User: A tryptophan on a helix near the start of the target chain stands out in this site, which extends across other helices and a strand edge. The target is an HK97 gp10 family phage protein from Lactobacillaceae, possibly a single domain of it, and the design is a 69-residue minibinder.

Target: MAGFTIDDAEFQAWTDRVNSKIATESVKHGLEVTMQRVKAQSMKAVKSRTPVDTGHLRQTWHADGPFITGTVIAIKLYNNTEYAPFVENGHRTRGGGGWVEGRFMLKDTVVEVEGQMPQLIAPSLERALRGLLD

Starting design: QKYEVEFGIDLDPDKPQIIYSVKYDDENPVITKRKPFSEKENKAAKIAAAIFALASGAKGAKKLLKKLQ

Predicted structure:
């Protein structure tokens, strides 16, 4: 918000206008767009990491949201396939006594998306804030 | 009983941060982690949080938003 400067009377009028639904909806919309991008990126990342030889697992990822509660906006990424935790974390071979290494498709997705979120969030918020000044 | 993660942003004007929580299986507790924004990203997040708080009627939000301009 570099260069945003207003006198006290203009600021009071502007904050009264911001208390209208227009400004609140503009910021909310920018946050929703941002979180839709997080949702899409999370889905892309987890699917790309899910083994091809588990095609059902790869096809069964779901993403819900964004959800807004108080000051928090979030999305949820999930898989209800019963064997998903075993693919993620590893498991014993049946009857062989060996171990199948975990694939960590969700763990690695979390690391990737966490690293990407600041770059996804800041430009969208700046754009939404600039729209309020115009 | 889902194998899941939530990714979120907390726009608390005092401490905006990224939140995520993960449930890898039914046997383990949900793990929640919080990561503050970088200094550059923090200003935009604080301004958005102040606008969000102002729309909700918080009394300190006007002063905070004016300081951030």
């Amino acid at each position: 918000m570099a260069g945003f400067t207003i006198d006290d009377a203009e600021f009071q009028a502007w904050t009264d206008r911001v208390n209208s639904k227009i400004a609140t909806e503009s910021v909310k919309h920018g946050l929703e767009v941002t979180m839709q991008r997080v949702k899409a990126q999370s889905m892309k990342a987890v699917k790309s990491r899910t083994p091809v030889d588990t095609g059902h697992l790869r096809q069964t990822w779901h993403a819900d949201g964004p959800f807004i509660t108080g000051t928090v906006i979030a999305i949820k990424l999930y898989n209800n396939t019963e064997y998903a935790p075993f693919v993620e974390n590893g498991h014993r071979t049946r009857g062989g006594g060996g171990w199948v290494e975990g694939r960590f498709m969700l763990k690695d997705t979390v690391v990737e998306v966490e690293g990407q979120m600041p770059q996804l969030i800041a430009p969208s918020l700046e754009r939404a804030l600039r729209g309020l000044l115009d | 009983q889902k194998y899941e993660v939530e990714f979120g942003i907390d726009l608390d004007p005092d401490k905006p941060q990224i939140i995520y929580s993960v449930k890898y299986d039914d046997e383990n507790p949900v793990i929640t982690k919080r990561k503050p924004f970088s200094e550059k990203e923090n200003k935009a997040a604080k301004i958005a949080a102040a606008i969000f708080a102002l729309a909700s009627g918080a009394k300190g939000a006007k002063k905070l938003l004016k300081k951030l301009q």

How does the binder sit?

Advisor: Its first strand pairs with the target strand running from Ile73 to Leu77, while its helices lie against the target's helices, with binder Leu65 touching that tryptophan, Trp14. Every structure and outcome here is computed rather than measured, with effects judged by comparing predicted interfaces. Each swap is made in the binder, on the best design so far, the current lead.

User: Determine whether predicted binding rises after Gln69Leu.

Advisor: Yes, it rises. At the binder's tail, Gln69 rests against target Phe4. Leucine reaches target Phe11 and Trp14, and binder Phe52 picks up a contact with target Lys28. A nonpolar side chain probably suits this aromatic cluster better than an amide that needs hydrogen-bond partners. The mutant becomes the current lead.

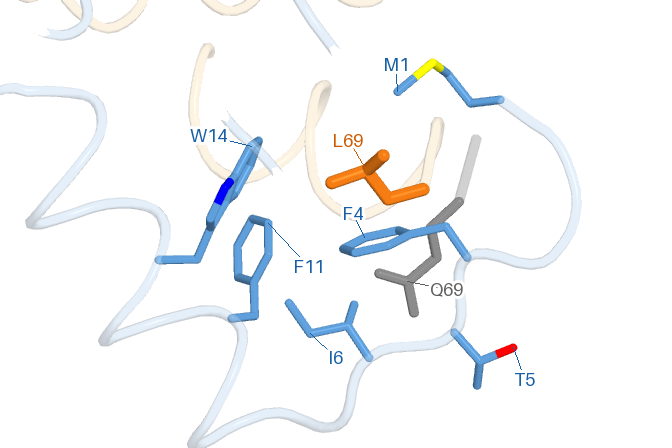
Gln69Leu near target Phe4, Phe11 and Trp14, with the old side chain gray, the new one orange and target residues blue. Dashes in these pictures mark polar contacts in a single prediction; the description keeps to bonds found in a majority of the models.

User: Rate Ala44Ile as positive, negative or null for predicted affinity.

Advisor: Positive, most likely. Ala44, in the binder's first helix, only grazes target Leu129. Isoleucine lies against Leu125 and Glu126 on the target's last helix, apparently filling space that a methyl group leaves open. This swap is carried forward too.

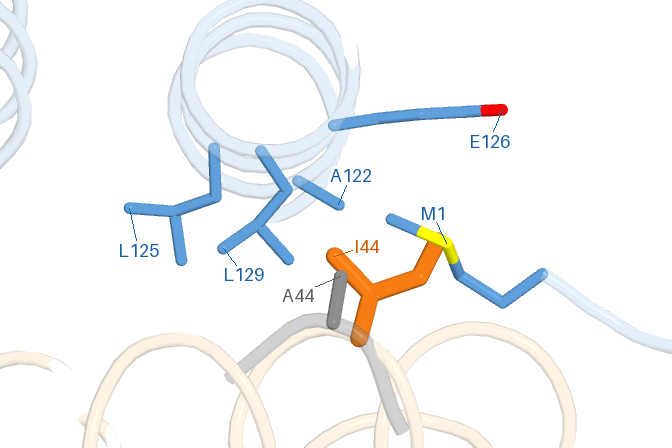
Ala44Ile beside target Leu125, Glu126 and Leu129.

User: Rate Ile9Thr: helps, hurts or neutral?

Advisor: It hurts badly in the prediction. Ile9, on the binder's first strand, nestles among target Met35, Ile73 and Ile121 and hydrogen-bonds to Ile73 backbone to backbone. With threonine, the binder cannot be placed reliably. Threonine is also branched and comfortable in strands, so the likely trouble is its smaller size and a hydroxyl in oily surroundings. Ile9 stays.

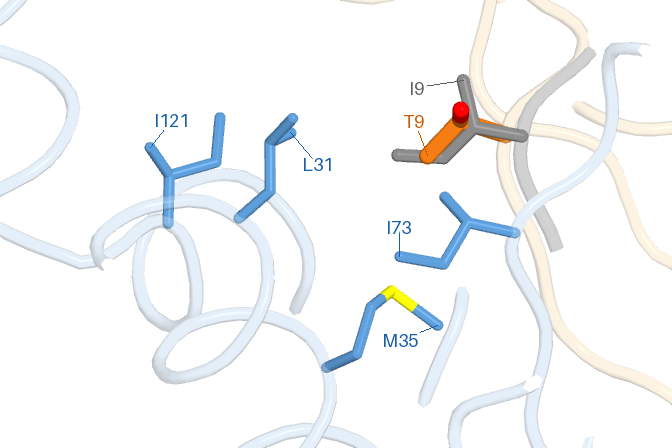
Ile9Thr with target Leu31, Met35, Ile73 and Ile121.

User: In the model, does Lys33Pro tighten or loosen the complex?

Advisor: It loosens the modelled complex greatly. Lys33, on the binder's third strand, forms a salt bridge with target Glu114. Proline hardly reaches that residue, and binder Lys35 loses its own bridge to it. Proline also lacks a backbone NH and can distort a strand, so both charge and shape may matter. The current lead is unchanged.

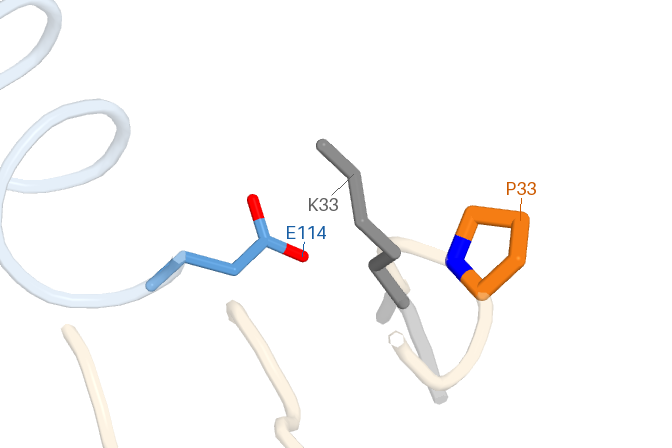
Lys33Pro next to target Glu114.

User: Tell me if Asp14Glu is expected to compromise binding.

Advisor: It isn't; predicted binding strengthens. Neither residue makes a lasting target contact from this binder loop, and binder Ile19 actually loses touch with target Val72. The contacts don't explain the gain, but Glu14 joins the current lead.

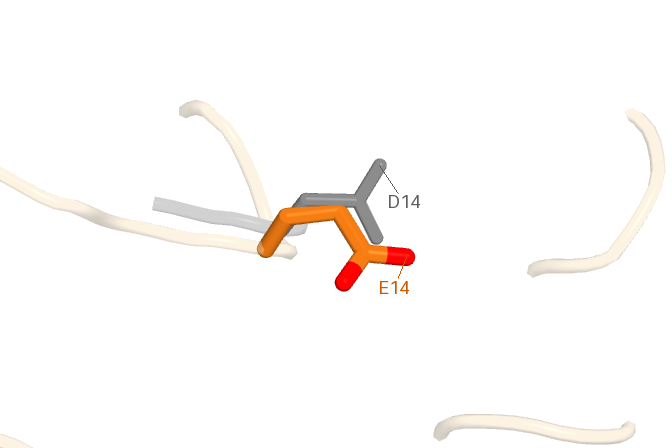
Asp14Glu, with no target residue close enough to draw.

User: Is the Phe37Tyr mutant a gain or a loss for predicted binding?

Advisor: Seemingly a large loss. Phe37, in a binder loop, leans on target Ile121, whereas tyrosine scarcely meets it. The only chemical difference is a hydroxyl, which may be hard to fit or to hydrate there and so displace the ring. Phenylalanine is kept.

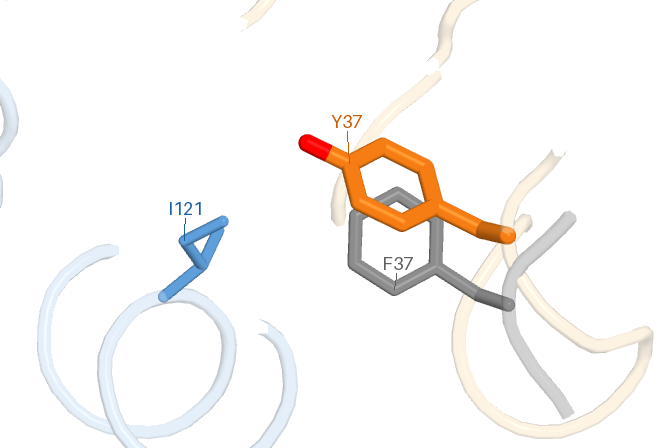
Phe37Tyr beside target Ile121.

User: Determine whether modelled binding rises after Val5Glu.

Advisor: No, it falls steeply. Val5, on the binder's first strand, shares a backbone hydrogen bond with target Leu77 and tucks against Leu77, Leu106 and Val110. The glutamate mutant has no dependable predicted placement on the target. Burying a charge among those nonpolar side chains would be costly, which is the probable cause. Val5 remains.

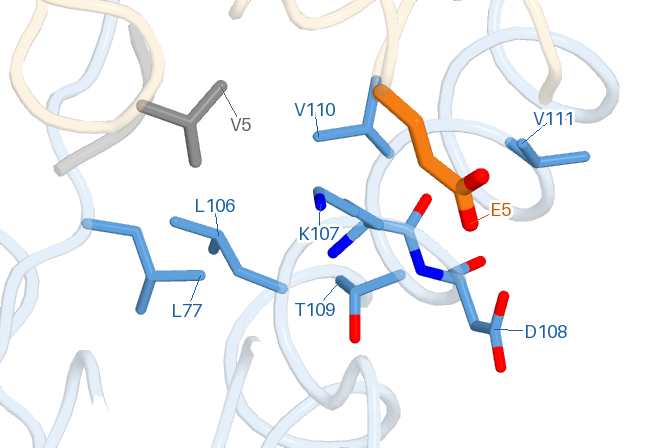
Val5Glu, with the mutant laid onto the earlier design's pose, near target Leu77, Leu106 and Val110.

User: Rate Lys35Arg as positive, negative or null for expected affinity.

Advisor: Strongly negative, most likely. From the binder's third strand, both lysine and arginine lie against target Glu114 and form a salt bridge with it. Binder Glu41 loses its contact with target Ala122, but that hardly accounts for so large a drop. Even a swap that preserves charge can fare poorly, and the current lead keeps lysine.

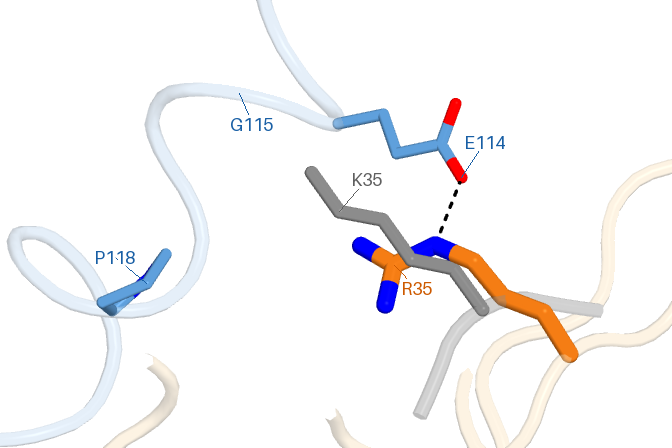
Lys35Arg with target Glu114, Gly115 and Pro118.

User: Does Phe7Met help, hurt or make no difference?

Advisor: It hurts predicted binding. Phe7, in the middle of the binder's first strand, touches target Ser42, Ile75, Val110, Val113 and Met117. Methionine retains the backbone hydrogen bond to Ile75 and the packing on both valines but gives up the rest. Binder Ile9 also loses target Met35, and binder Leu54 loses target Val18. A slim, flexible chain seems to fill this pocket less well than a broad ring, so Phe7 stays.

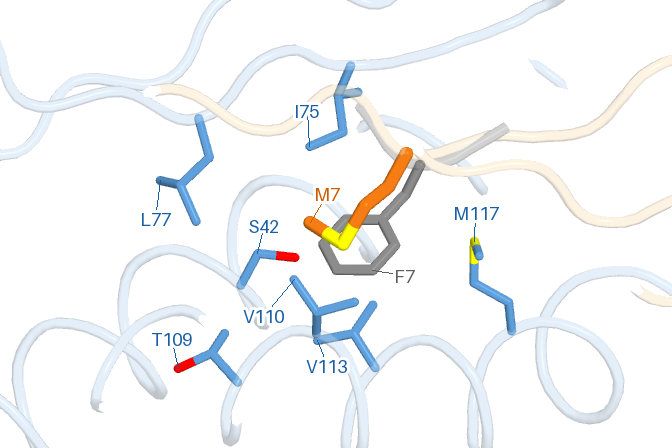
Phe7Met among target Ser42, Ile75, Val110, Val113 and Met117.

User: Does Glu4Tyr tighten or loosen the computed complex?

Advisor: It tightens the computed complex. Glu4, on the binder's first strand, lies against target Lys76 and Tyr78, with a salt bridge to the lysine. Tyrosine gives up the bridge but still touches both. Nearby, binder Gln1 gains a hydrogen bond to Lys76, and binder Lys2 settles against target Glu82 and bonds to its backbone. The ring's broader surface and a better seated chain end plausibly outweigh the lost charge pair. This mutant is now the current lead.

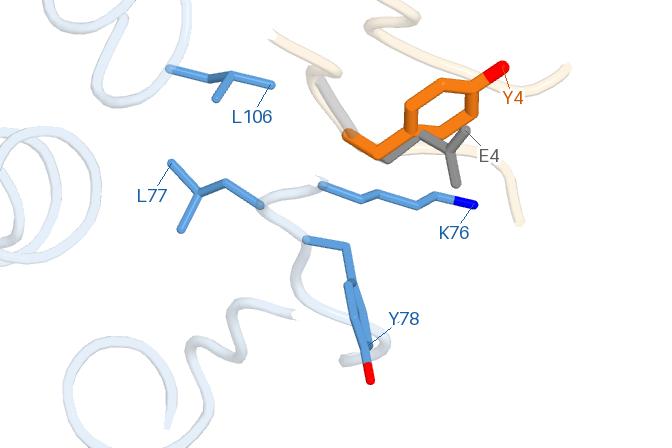
Glu4Tyr beside target Lys76 and Tyr78.

User: Tell me if Tyr3Ile compromises binding in the model.

Advisor: No, predicted binding is about the same. Tyr3, just before the binder's first strand, contacts target Trp61, Asn79, Ala84, Pro85, Glu88 and Leu106, and hydrogen-bonds to Glu88. Isoleucine loses Glu88 but keeps most of the nonpolar packing and the backbone bond to Asn79. Binder Lys2 trades its bond to the Glu82 backbone for one to Asn79, which may help offset the losses. With no clear gain, Tyr3 is retained.

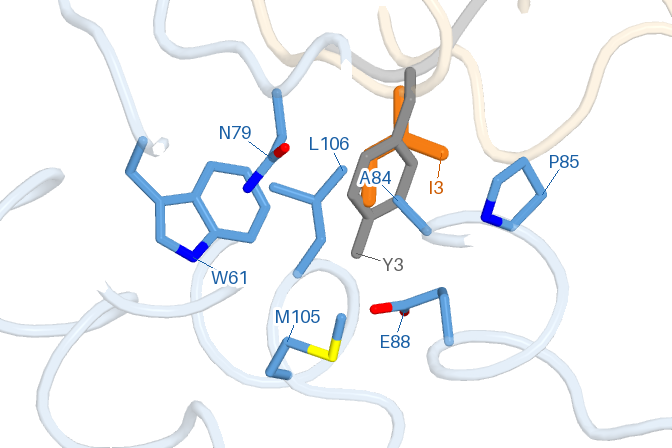
Tyr3Ile with target Trp61, Ala84, Pro85, Glu88 and Leu106.

User: In your view, is Gly8Gln a predicted gain or loss for binding?

Advisor: Seemingly a loss. Gly8, between Phe7 and Ile9 on the binder strand, only brushes target Met35, Ile73, Ala74 and Met117. Glutamine adds packing on Val72 and Ala74, but other contacts shift: binder Glu6 moves from target Lys76 to Ala74, binder Tyr20 moves from target Val110 to Met117, and binder Lys35 loses its bond to the Glu114 backbone. The added side chain may disturb how the sheet sits. Glycine stays.

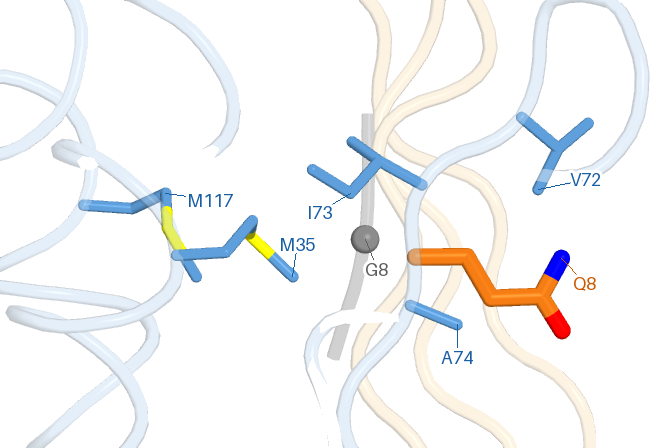
Gly8Gln near target Val72, Ile73 and Ala74.

User: Determine whether predicted binding rises after Lys62Arg.

Advisor: No, it stays roughly flat. Lys62, in the binder's second helix, hydrogen-bonds to target Gln12 and rests on Thr15. Arginine keeps Thr15 and bridges to target Asp16 instead, while binder Leu54 slips off Thr15. One polar contact appears to substitute for another, and the current lead stands.

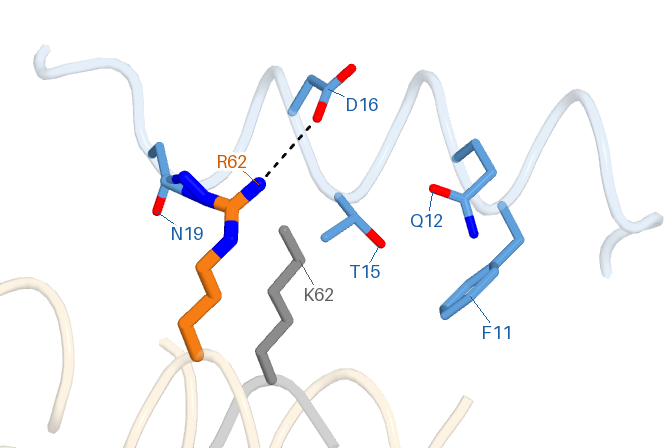
Lys62Arg with target Gln12, Thr15 and Asp16.

User: Rate Lys66Arg as positive, negative or null for computed affinity.

Advisor: Null, most likely. In the current lead, Lys66 of the second helix lies against target Phe11. Arginine does too and adds a salt bridge to target Asp8, while binder Lys35 loses its bond to the Glu114 backbone and binder Leu54 loses target Val18. Those losses may cancel the bridge, or water may compete with it. The swap is not adopted.

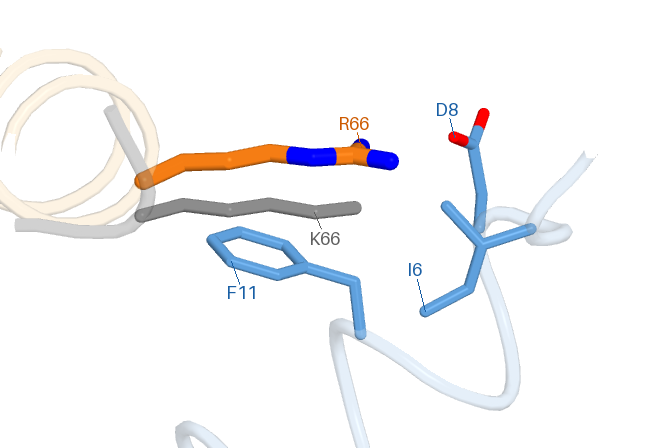
Lys66Arg beside target Asp8 and Phe11.

User: Rate Ile44Phe: helps, hurts or neutral?

Advisor: It hurts, by prediction. Isoleucine covers target Leu125 and Glu126, whereas phenylalanine leaves Leu125 and meets Glu126 and Leu129. Further along the helix, binder Ile51 loses target Leu132 and binder Leu54 loses target Thr15. Taken with the alanine result, this suggests a space that suits a medium, branched side chain, with a ring nudging the helix aside. Ile44 remains.

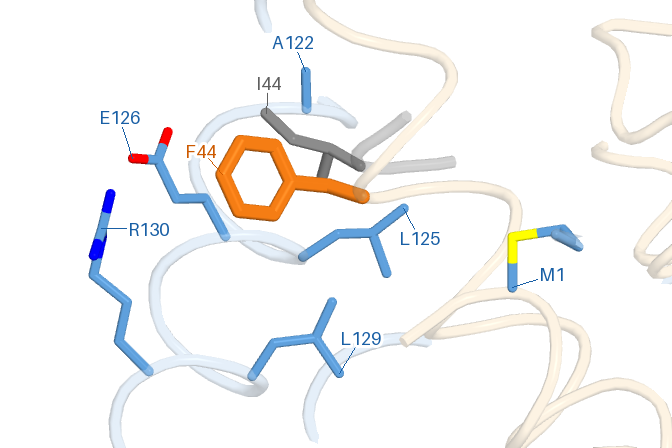
Ile44Phe with target Leu125, Glu126 and Leu129.

User: In the model, does Lys43Gln tighten or loosen the complex?

Advisor: Neither; the modelled complex holds about as well. Lys43, in the binder's first helix, just skims target Met1. Glutamine makes firmer contact there, while binder Ile51 and Leu54 lose target Leu132 and Thr15, respectively. Touching the target's chain end seems to be worth little, and lysine is kept.

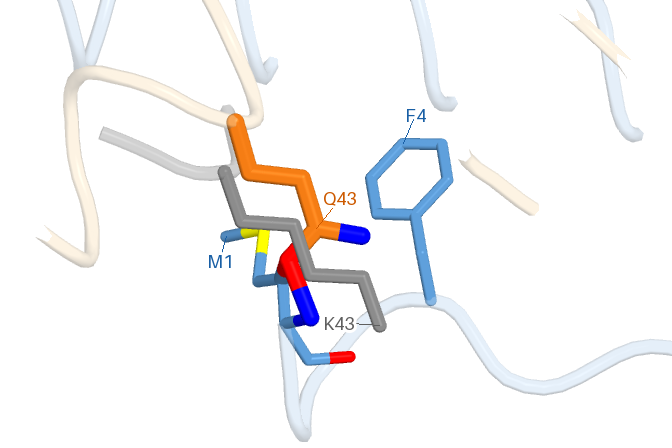
Lys43Gln near target Met1 and Phe4.

User: Which design comes out best overall?

Advisor: The one carrying Glu4Tyr, Asp14Glu, Ala44Ile and Gln69Leu. Its predicted binding is far better than the starting design's, and its interface is modelled with confidence.

Final design: QKYYVEFGIDLDPEKPQIIYSVKYDDENPVITKRKPFSEKENKIAKIAAAIFALASGAKGAKKLLKKLL

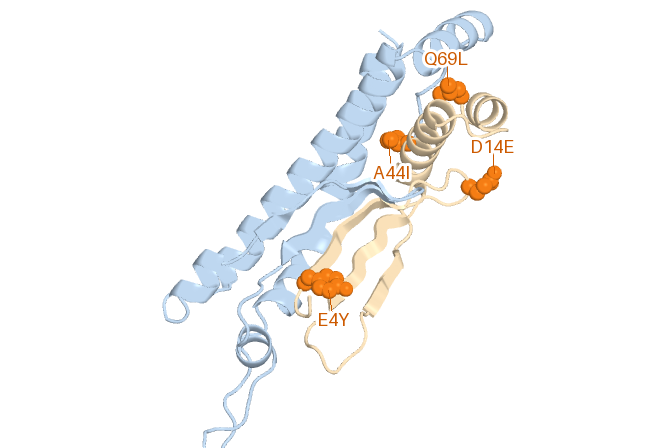
The whole final complex, with the target pale blue, the binder pale orange and side chains that differ from the start as orange spheres.

User: What does this target want from a binder?

Advisor: The predictions favor a strand paired with target Ile73 to Leu77 and anchored by nonpolar side chains: valine at binder position 5, a phenylalanine ring at 7 and isoleucine at 9, with glycine at 8. Around that core, they favor tyrosine at 4 over target Lys76 and Tyr78, phenylalanine at 37 against target Ile121, isoleucine at 44 on target Leu125, and leucine at 69 against target Phe11 and Trp14. Lysines at 33 and 35, near target Glu114, are worth keeping, and glutamate is preferred at 14 for no evident reason.

Binder positions 3, 43, 62 and 66 tolerate the alternatives tried, and new salt bridges from the second helix bring no predicted gain. The changes to avoid are charge or polarity at the strand's anchors, a slimmer side chain at 7, glutamine at 8, proline at 33, arginine at 35, a hydroxyl on the ring at 37 and an aromatic ring at 44.